Side-chain changes in a minibinder against a Bacillaceae histidine phosphatase family protein

An arginine on a target helix stood out at this site, paired with both a glutamate and an aspartate of the binder while a methionine lay against it. The target was a histidine phosphatase family protein from Bacillaceae. All structures and all shifts in binding described here were computed, not measured.

Target sequence: MCRRVSEEFPPEFIWSSTLLRASETAETLSNTIQCPVTFLDDLREMQDMESEFNFRLRAQNVLSYIRENSANYKRIAIISHGGMITKIIESFLQLPPEINDVWFNSNNTGIHLLEYTDHPYKLIRFLNSTTHLN

Starting binder: SKRERRRQREIRFFEEFARALLPALPPEDQPEFQAHLPAALASLDASFENASDDADDDDDLYIAIVSMNAGN

Here is the predicted structure of the unmutated complex.
Amino acid sequence: MCRRVSEEFPPEFIWSSTLLRASETAETLSNTIQCPVTFLDDLREMQDMESEFNFRLRAQNVLSYIRENSANYKRIAIISHGGMITKIIESFLQLPPEINDVWFNSNNTGIHLLEYTDHPYKLIRFLNSTTHLN
Amino acid sequence: SKRERRRQREIRFFEEFARALLPALPPEDQPEFQAHLPAALASLDASFENASDDADDDDDLYIAIVSMNAGN
């Protein structure tokens, strides 16, 4: 093993929901891998009085914000919640906002791996891989 | 090959990320995450079966998204 700790934990930045379970996990992870973390209220789950339209718009805006503020990184992590992650994936795929016949399941502790490329396409490595055991 | 080098790099990234994430999770979530890892690694490995060797992915933004149940 010839690399420093920061080079061995390749997320260069962590973006996290402000909800306590996410923020505590993200803070511990940031300290372990020695990378910066920013907490965004917009990564929270759907709020009680929030319309579906506003929730989808919030997801679009937070993904754009993260992209704009991650321009110098190749690898990042996002810690969020199932409903918001579903909307982020919809935004990543640029699905029309009226699409509602698509589901992206997101189990607790599930991981999704997405990739923006220089090609005209985007790449989903995998989604919510907790379901392969059955 | 370019595909094999990319595969090794991405698997190492995921393994290192998972190793750091496991103890950072709430203790009650750690067993569930650990049980997910073999399937996640299999899915990652399978994603390279159709990957192009000539793709320029040095400029890619790679995003690992972790789902956590919302708490109080």

The 72-residue binder placed a strand, L61 to M68, between two target strands and hydrogen bonded to both backbones. Its two helices covered a surface that included target P11, L29, I111 and F126, and its E28 and D29 formed the salt bridges to that arginine, R21. Each variant was compared with the parent sequence, meaning the best design up to that point.

(1) D58V changed a binder loop aspartate whose backbone hydrogen bonded to target K74. The change was predicted to be neutral and was not kept. Valine only grazed target E115 through D118, and binder D56 moved away from the like charge of target D118. Relief of that repulsion may have offset the lost bond.

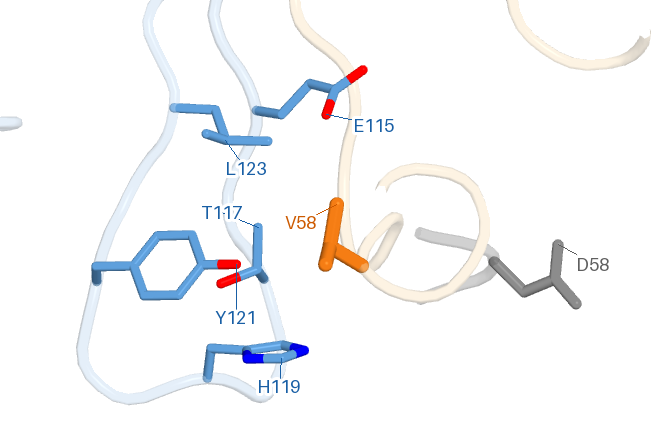
D58V near target E115, T117 and H119, with the parent overlaid on the variant's pose, the old side chain gray, the new one orange and target residues blue. In every panel, a dashed line is a polar contact in that particular model; only those that persist from model to model count as bonds in the text.

(2) M68F replaced the methionine ending the binder strand, which lay against target R21, A22, T25 and I79. It was predicted to be tolerated, and the parent sequence stayed. Phenylalanine kept those neighbours and added target T109, but binder E28 lost its salt bridge to target R21. The site apparently had room for a ring without rewarding it.

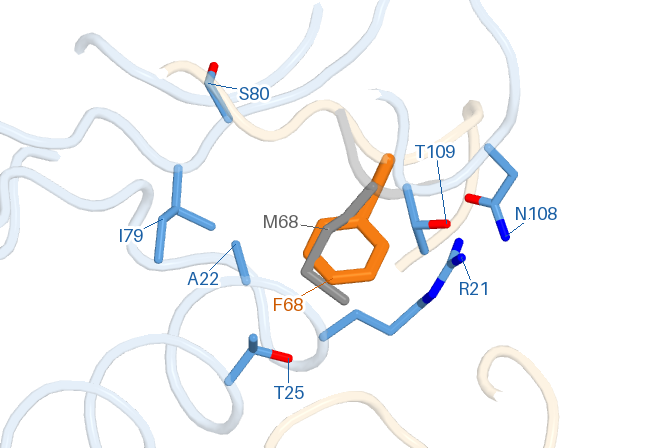
M68F among target R21, A22, T25 and I79.

(3) Y62F removed the hydroxyl from a strand tyrosine resting on target R75, L113 and E115. Predicted binding was about the same, so tyrosine remained. Phenylalanine lost the contact with target E115 but retained R75, L113 and the backbone bonds to K74 and I76, suggesting that the hydroxyl contributed little.

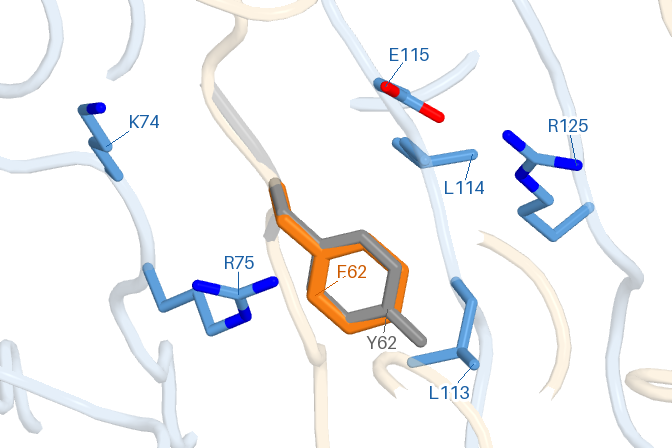
Y62F beside target R75, L113 and E115.

(4) A24L enlarged an alanine in the binder's first helix that faced target T28 and L29. The modelled interaction got much weaker, and the change was dropped. Leucine met the same residues, but binder L21 came off target L29 and both salt bridges to target R21 disappeared. The extra bulk probably wedged the two helices apart.

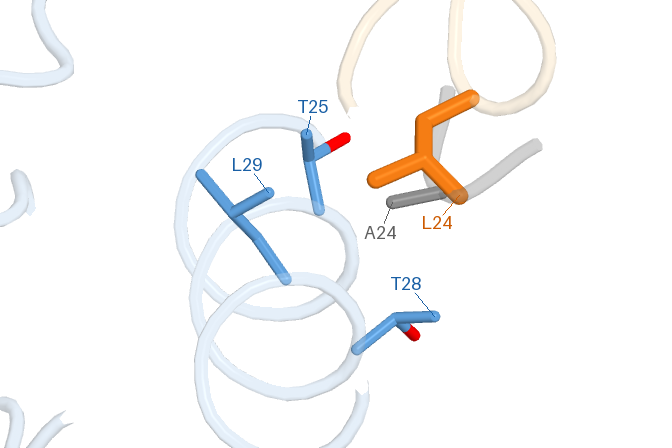
A24L opposite target T25, T28 and L29.

(5) P26N altered the loop between the binder helices, where proline only brushed target R21 and T25. The predicted effect was neutral, and proline stayed. Asparagine was just as peripheral, skimming target R21, E24 and T25, which may explain why the choice mattered so little.

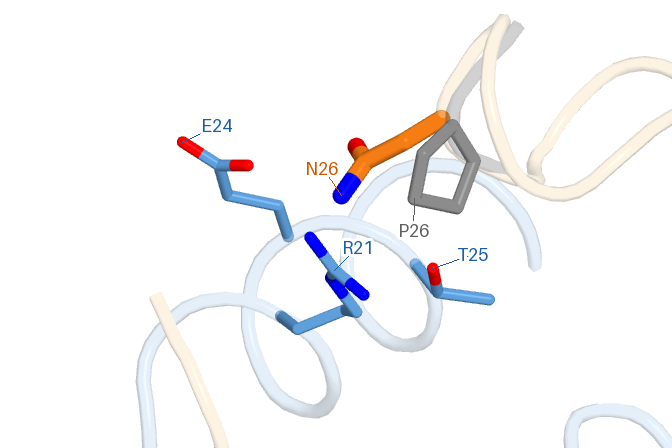
P26N near target R21, E24 and T25.

(6) L21V shortened a first-helix leucine that touched target L29. The change was predicted to be beneficial, and this variant became the parent sequence. Valine still reached target L29, while binder L44 gained target L113 and the backbone of binder F33 bonded to target T109. Some other contacts lapsed, but the smaller side chain may have let the helices settle better overall.

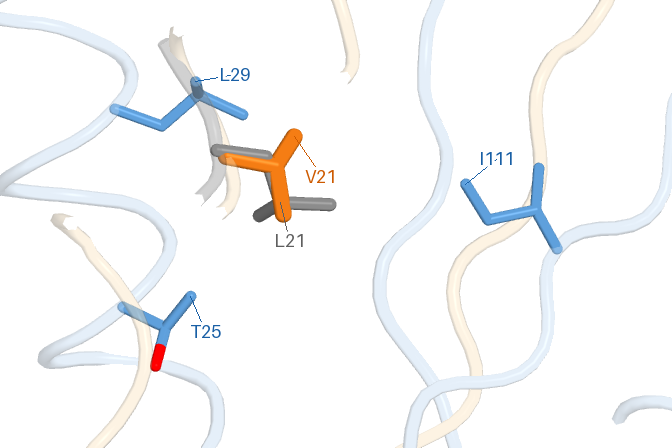
L21V with target T25, L29 and I111.

(7) A40D put a negative charge in the binder's second helix, where alanine lay on target F126. It was predicted to be tolerated but brought no gain and was not adopted. Aspartate stayed against the same ring, perhaps with its carboxylate exposed enough to remain hydrated.

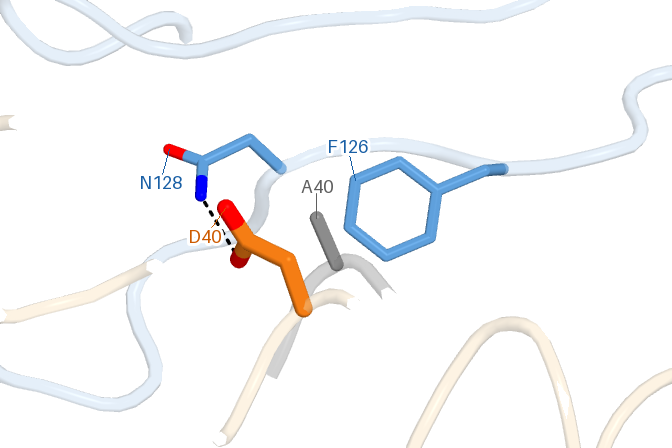
A40D beside target F126 and N128.

(8) H36Y replaced a second-helix histidine that hydrogen bonded to target T109 and the backbone of target N108. The variant was predicted to bind more weakly and was set aside. Tyrosine lay instead against target G110, I111 and N128, bonding to the I111 backbone. The shorter histidine seemed better matched to the polar groups around target T109.

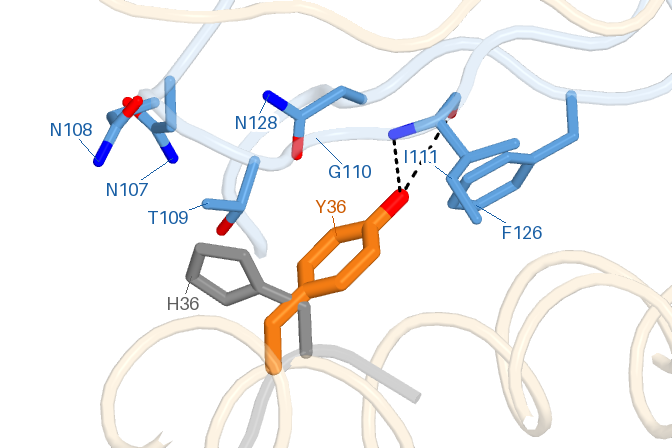
H36Y with target N108, T109, I111 and N128.

(9) L44N made a second-helix position polar where leucine had covered target L113 and F126. This was predicted to be highly damaging, and leucine was retained. Asparagine found no lasting partner, and binder E10 lost its salt bridge to target R75. A short amide was probably a poor cover for this hydrophobic patch.

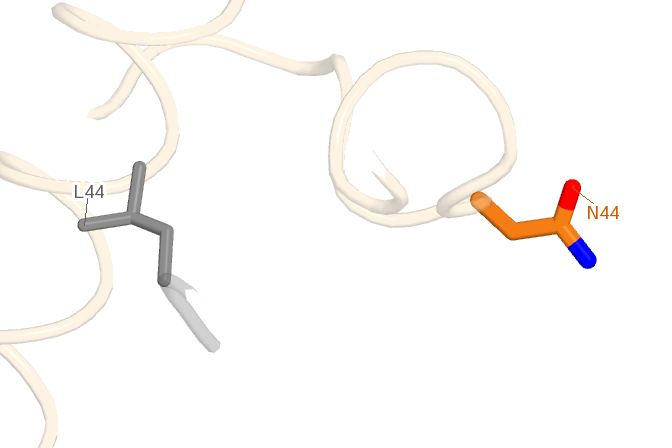
L44N with the parent overlaid on the variant's pose and no target residue drawn.

(10) E10W exchanged a first-helix glutamate, salt bridged to target R75, for tryptophan. The modelled interaction got stronger, and the change joined L21V in the parent sequence. Tryptophan spread over target L113, L114, E115 and R125 and hydrogen bonded to E115. A broad ring carrying its own hydrogen bond donor likely suited this mixed surface better than the ion pair had.

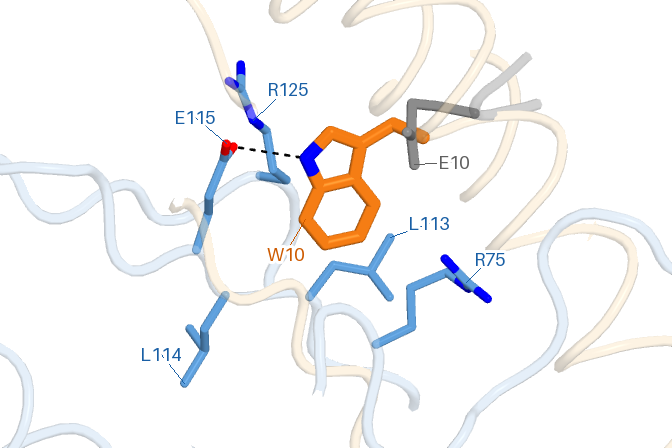
E10W among target R75, L113, E115 and R125.

(11) E16Y changed a first-helix glutamate lying against target F9 and P10. It was predicted to be neutral and was not carried forward. Tyrosine reached target E8, P10, P11 and I33, but binder F17 lost P11, so the new ring may have partly traded contacts with its neighbour.

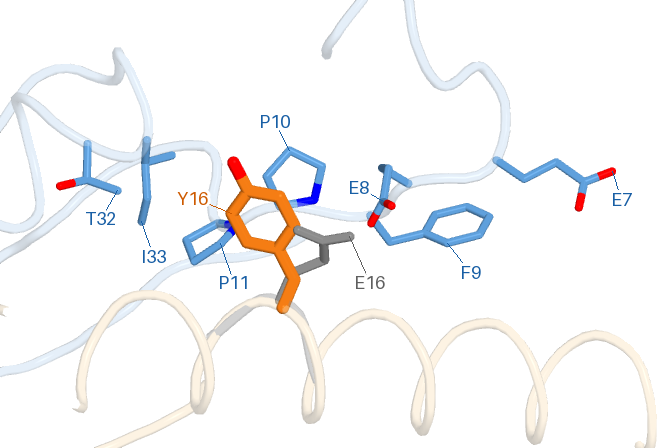
E16Y near target E8, P10, P11 and I33.

(12) E32A trimmed a second-helix glutamate that made only glancing contact with target N108 and T109. The variant was predicted to bind far more weakly and was discarded. Alanine scarcely reached target T109, and binder W10 lost its hydrogen bond to target E115. The sparse local contacts did not explain so large an effect.

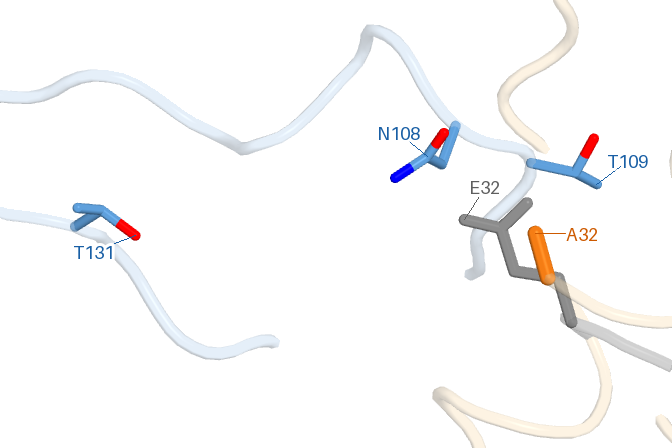
E32A near target N108, T109 and T131.

(13) F17Y added a hydroxyl to a first-helix ring seated on target P11 and A77. The change was predicted to be severely deleterious and was rejected. The variant could not be placed reliably on the target, so its contacts were unknown. One plausible cause was the cost of burying a hydroxyl among nonpolar residues.

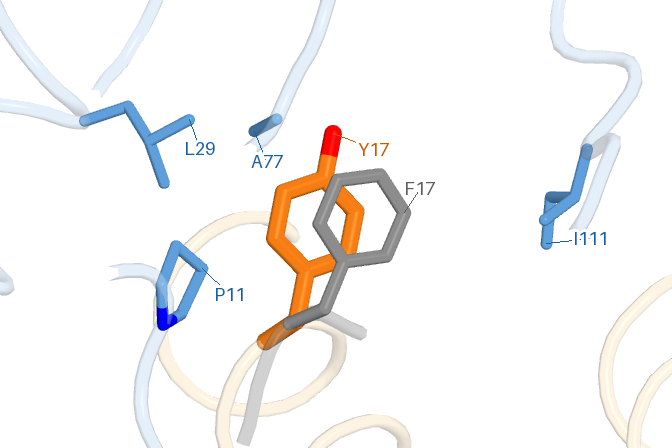
F17Y overlaid on the parent's pose, with target P11, L29, A77 and I111.

(14) F13W enlarged the ring one turn earlier, which contacted target P10, P11 and R75. Predicted binding fell sharply, and phenylalanine stayed. Tryptophan met target F9, R75 and L113 and bonded to the F9 backbone, while binder W10 lost target L114 and E115. The two tryptophans may have competed for space.

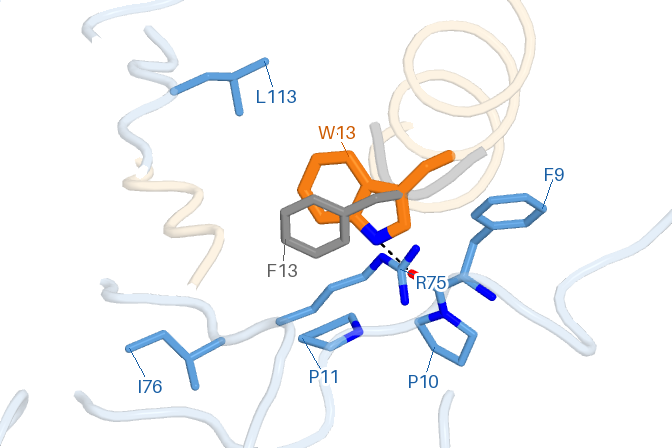
F13W among target F9, P10, R75 and L113.

(15) F14Y added a hydroxyl to the first-helix phenylalanine on target I111 and L113. The modelled interaction got weaker, leaving the parent sequence unchanged. Tyrosine kept only faint contact with either residue, probably because these aliphatic side chains offered its hydroxyl no partner.

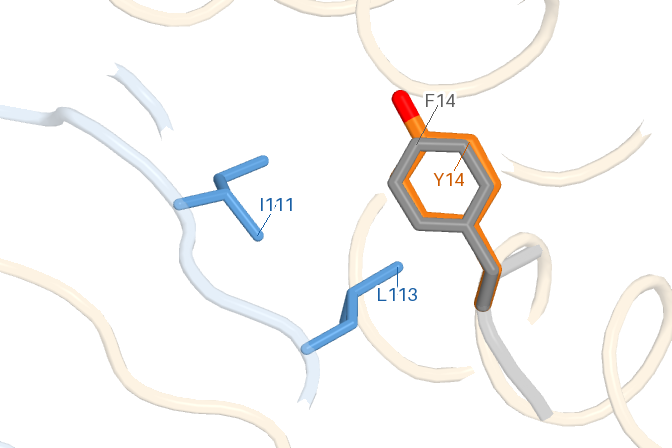
F14Y beside target I111 and L113.

(16) Y62P put proline into the binder strand, where tyrosine lay on target K74, R75 and E115 and paired with the backbone of K74 and I76. It was predicted to be very damaging and was not kept. The binder adopted a different pose, with proline loosely near target I78 to G82 and S106 to G110. Proline lacks a backbone NH, so it likely broke the strand pairing.

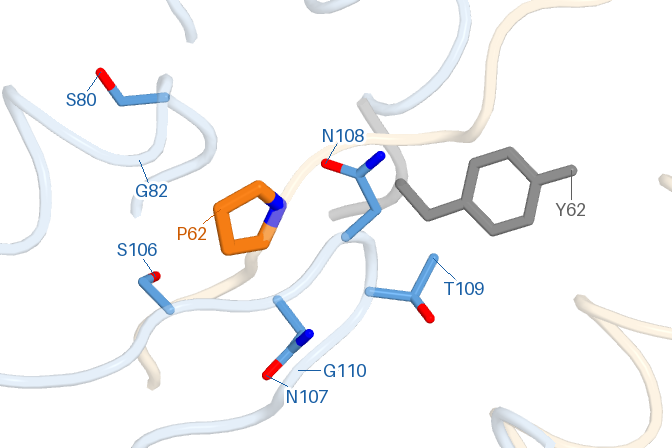
Y62P with the parent overlaid on the variant's pose, near target S80, G82 and N108.

(17) Y62N replaced the same tyrosine, removing the ring from target K74, R75 and E115 while preserving the backbone NH. Much weaker binding was predicted, and tyrosine again remained. No trustworthy arrangement of the complex emerged. Since phenylalanine had been tolerated earlier, the position seemed to need the ring's packing or its preference for strands, as well as an ordinary backbone.

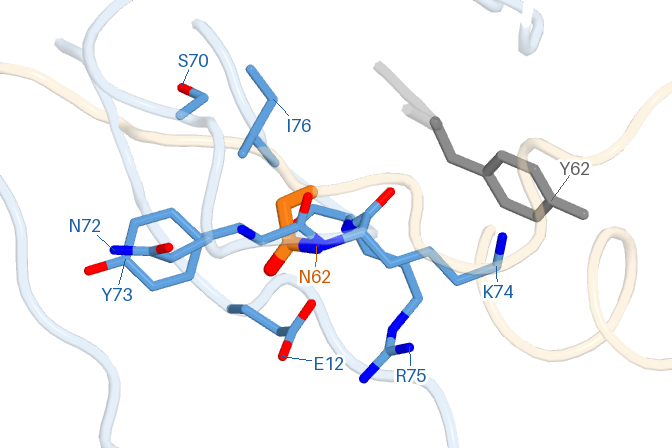
Y62N overlaid on the parent's pose, with target K74, R75 and I76.

(18) A40K placed a long, positive side chain where alanine touched target F126. The change was predicted to be strongly deleterious and was dropped. The binder shifted, leaving lysine at the fringe of target N31 and T32, and binder W10 lost target L114 and E115. Aspartate had been tolerated here in an earlier parent sequence, so lysine's length or repulsion from target R125 may have been responsible.

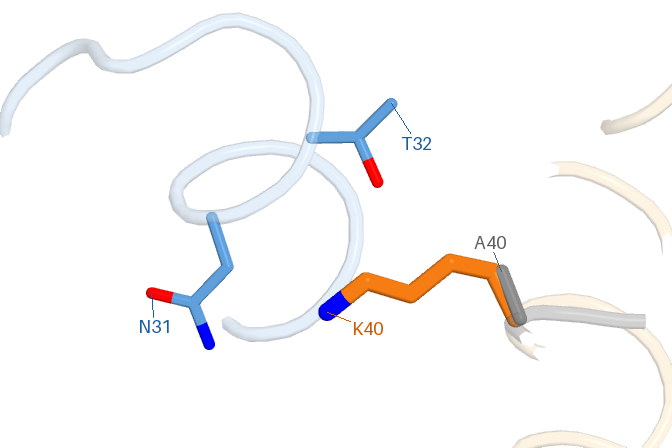
A40K with the parent overlaid on the variant's pose, near target N31 and T32.

The best design overall was E10W+L21V, which had a confidently modelled interface and was predicted to bind much more tightly than the starting binder.

Final binder: SKRERRRQRWIRFFEEFARAVLPALPPEDQPEFQAHLPAALASLDASFENASDDADDDDDLYIAIVSMNAGN

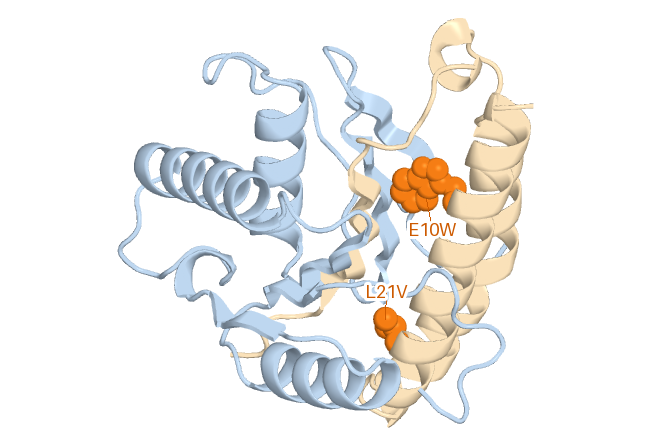
The final complex, with the target pale blue, the binder pale orange and the E10W+L21V side chains as orange spheres.

Taken together, the predictions favored a binder strand paired along target K74 to S80 on one side and T109 to Y116 on the other, with an aromatic residue at binder position 62 and methionine or phenylalanine at 68. On the binder's first helix they favored tryptophan at 10, phenylalanine at 13, 14 and 17, and compact side chains facing target L29, namely valine at 21 and alanine at 24. On the second helix they favored glutamate at 32, histidine at 36, a short residue at 40 and leucine at 44. Binder positions 16, 26 and 58 each accepted the one alternative tried. The predictions argued against extra bulk at binder positions 13 and 24, tyrosine at 14, 17 and 36, alanine at 32, lysine at 40, asparagine at 44, and proline or asparagine at 62.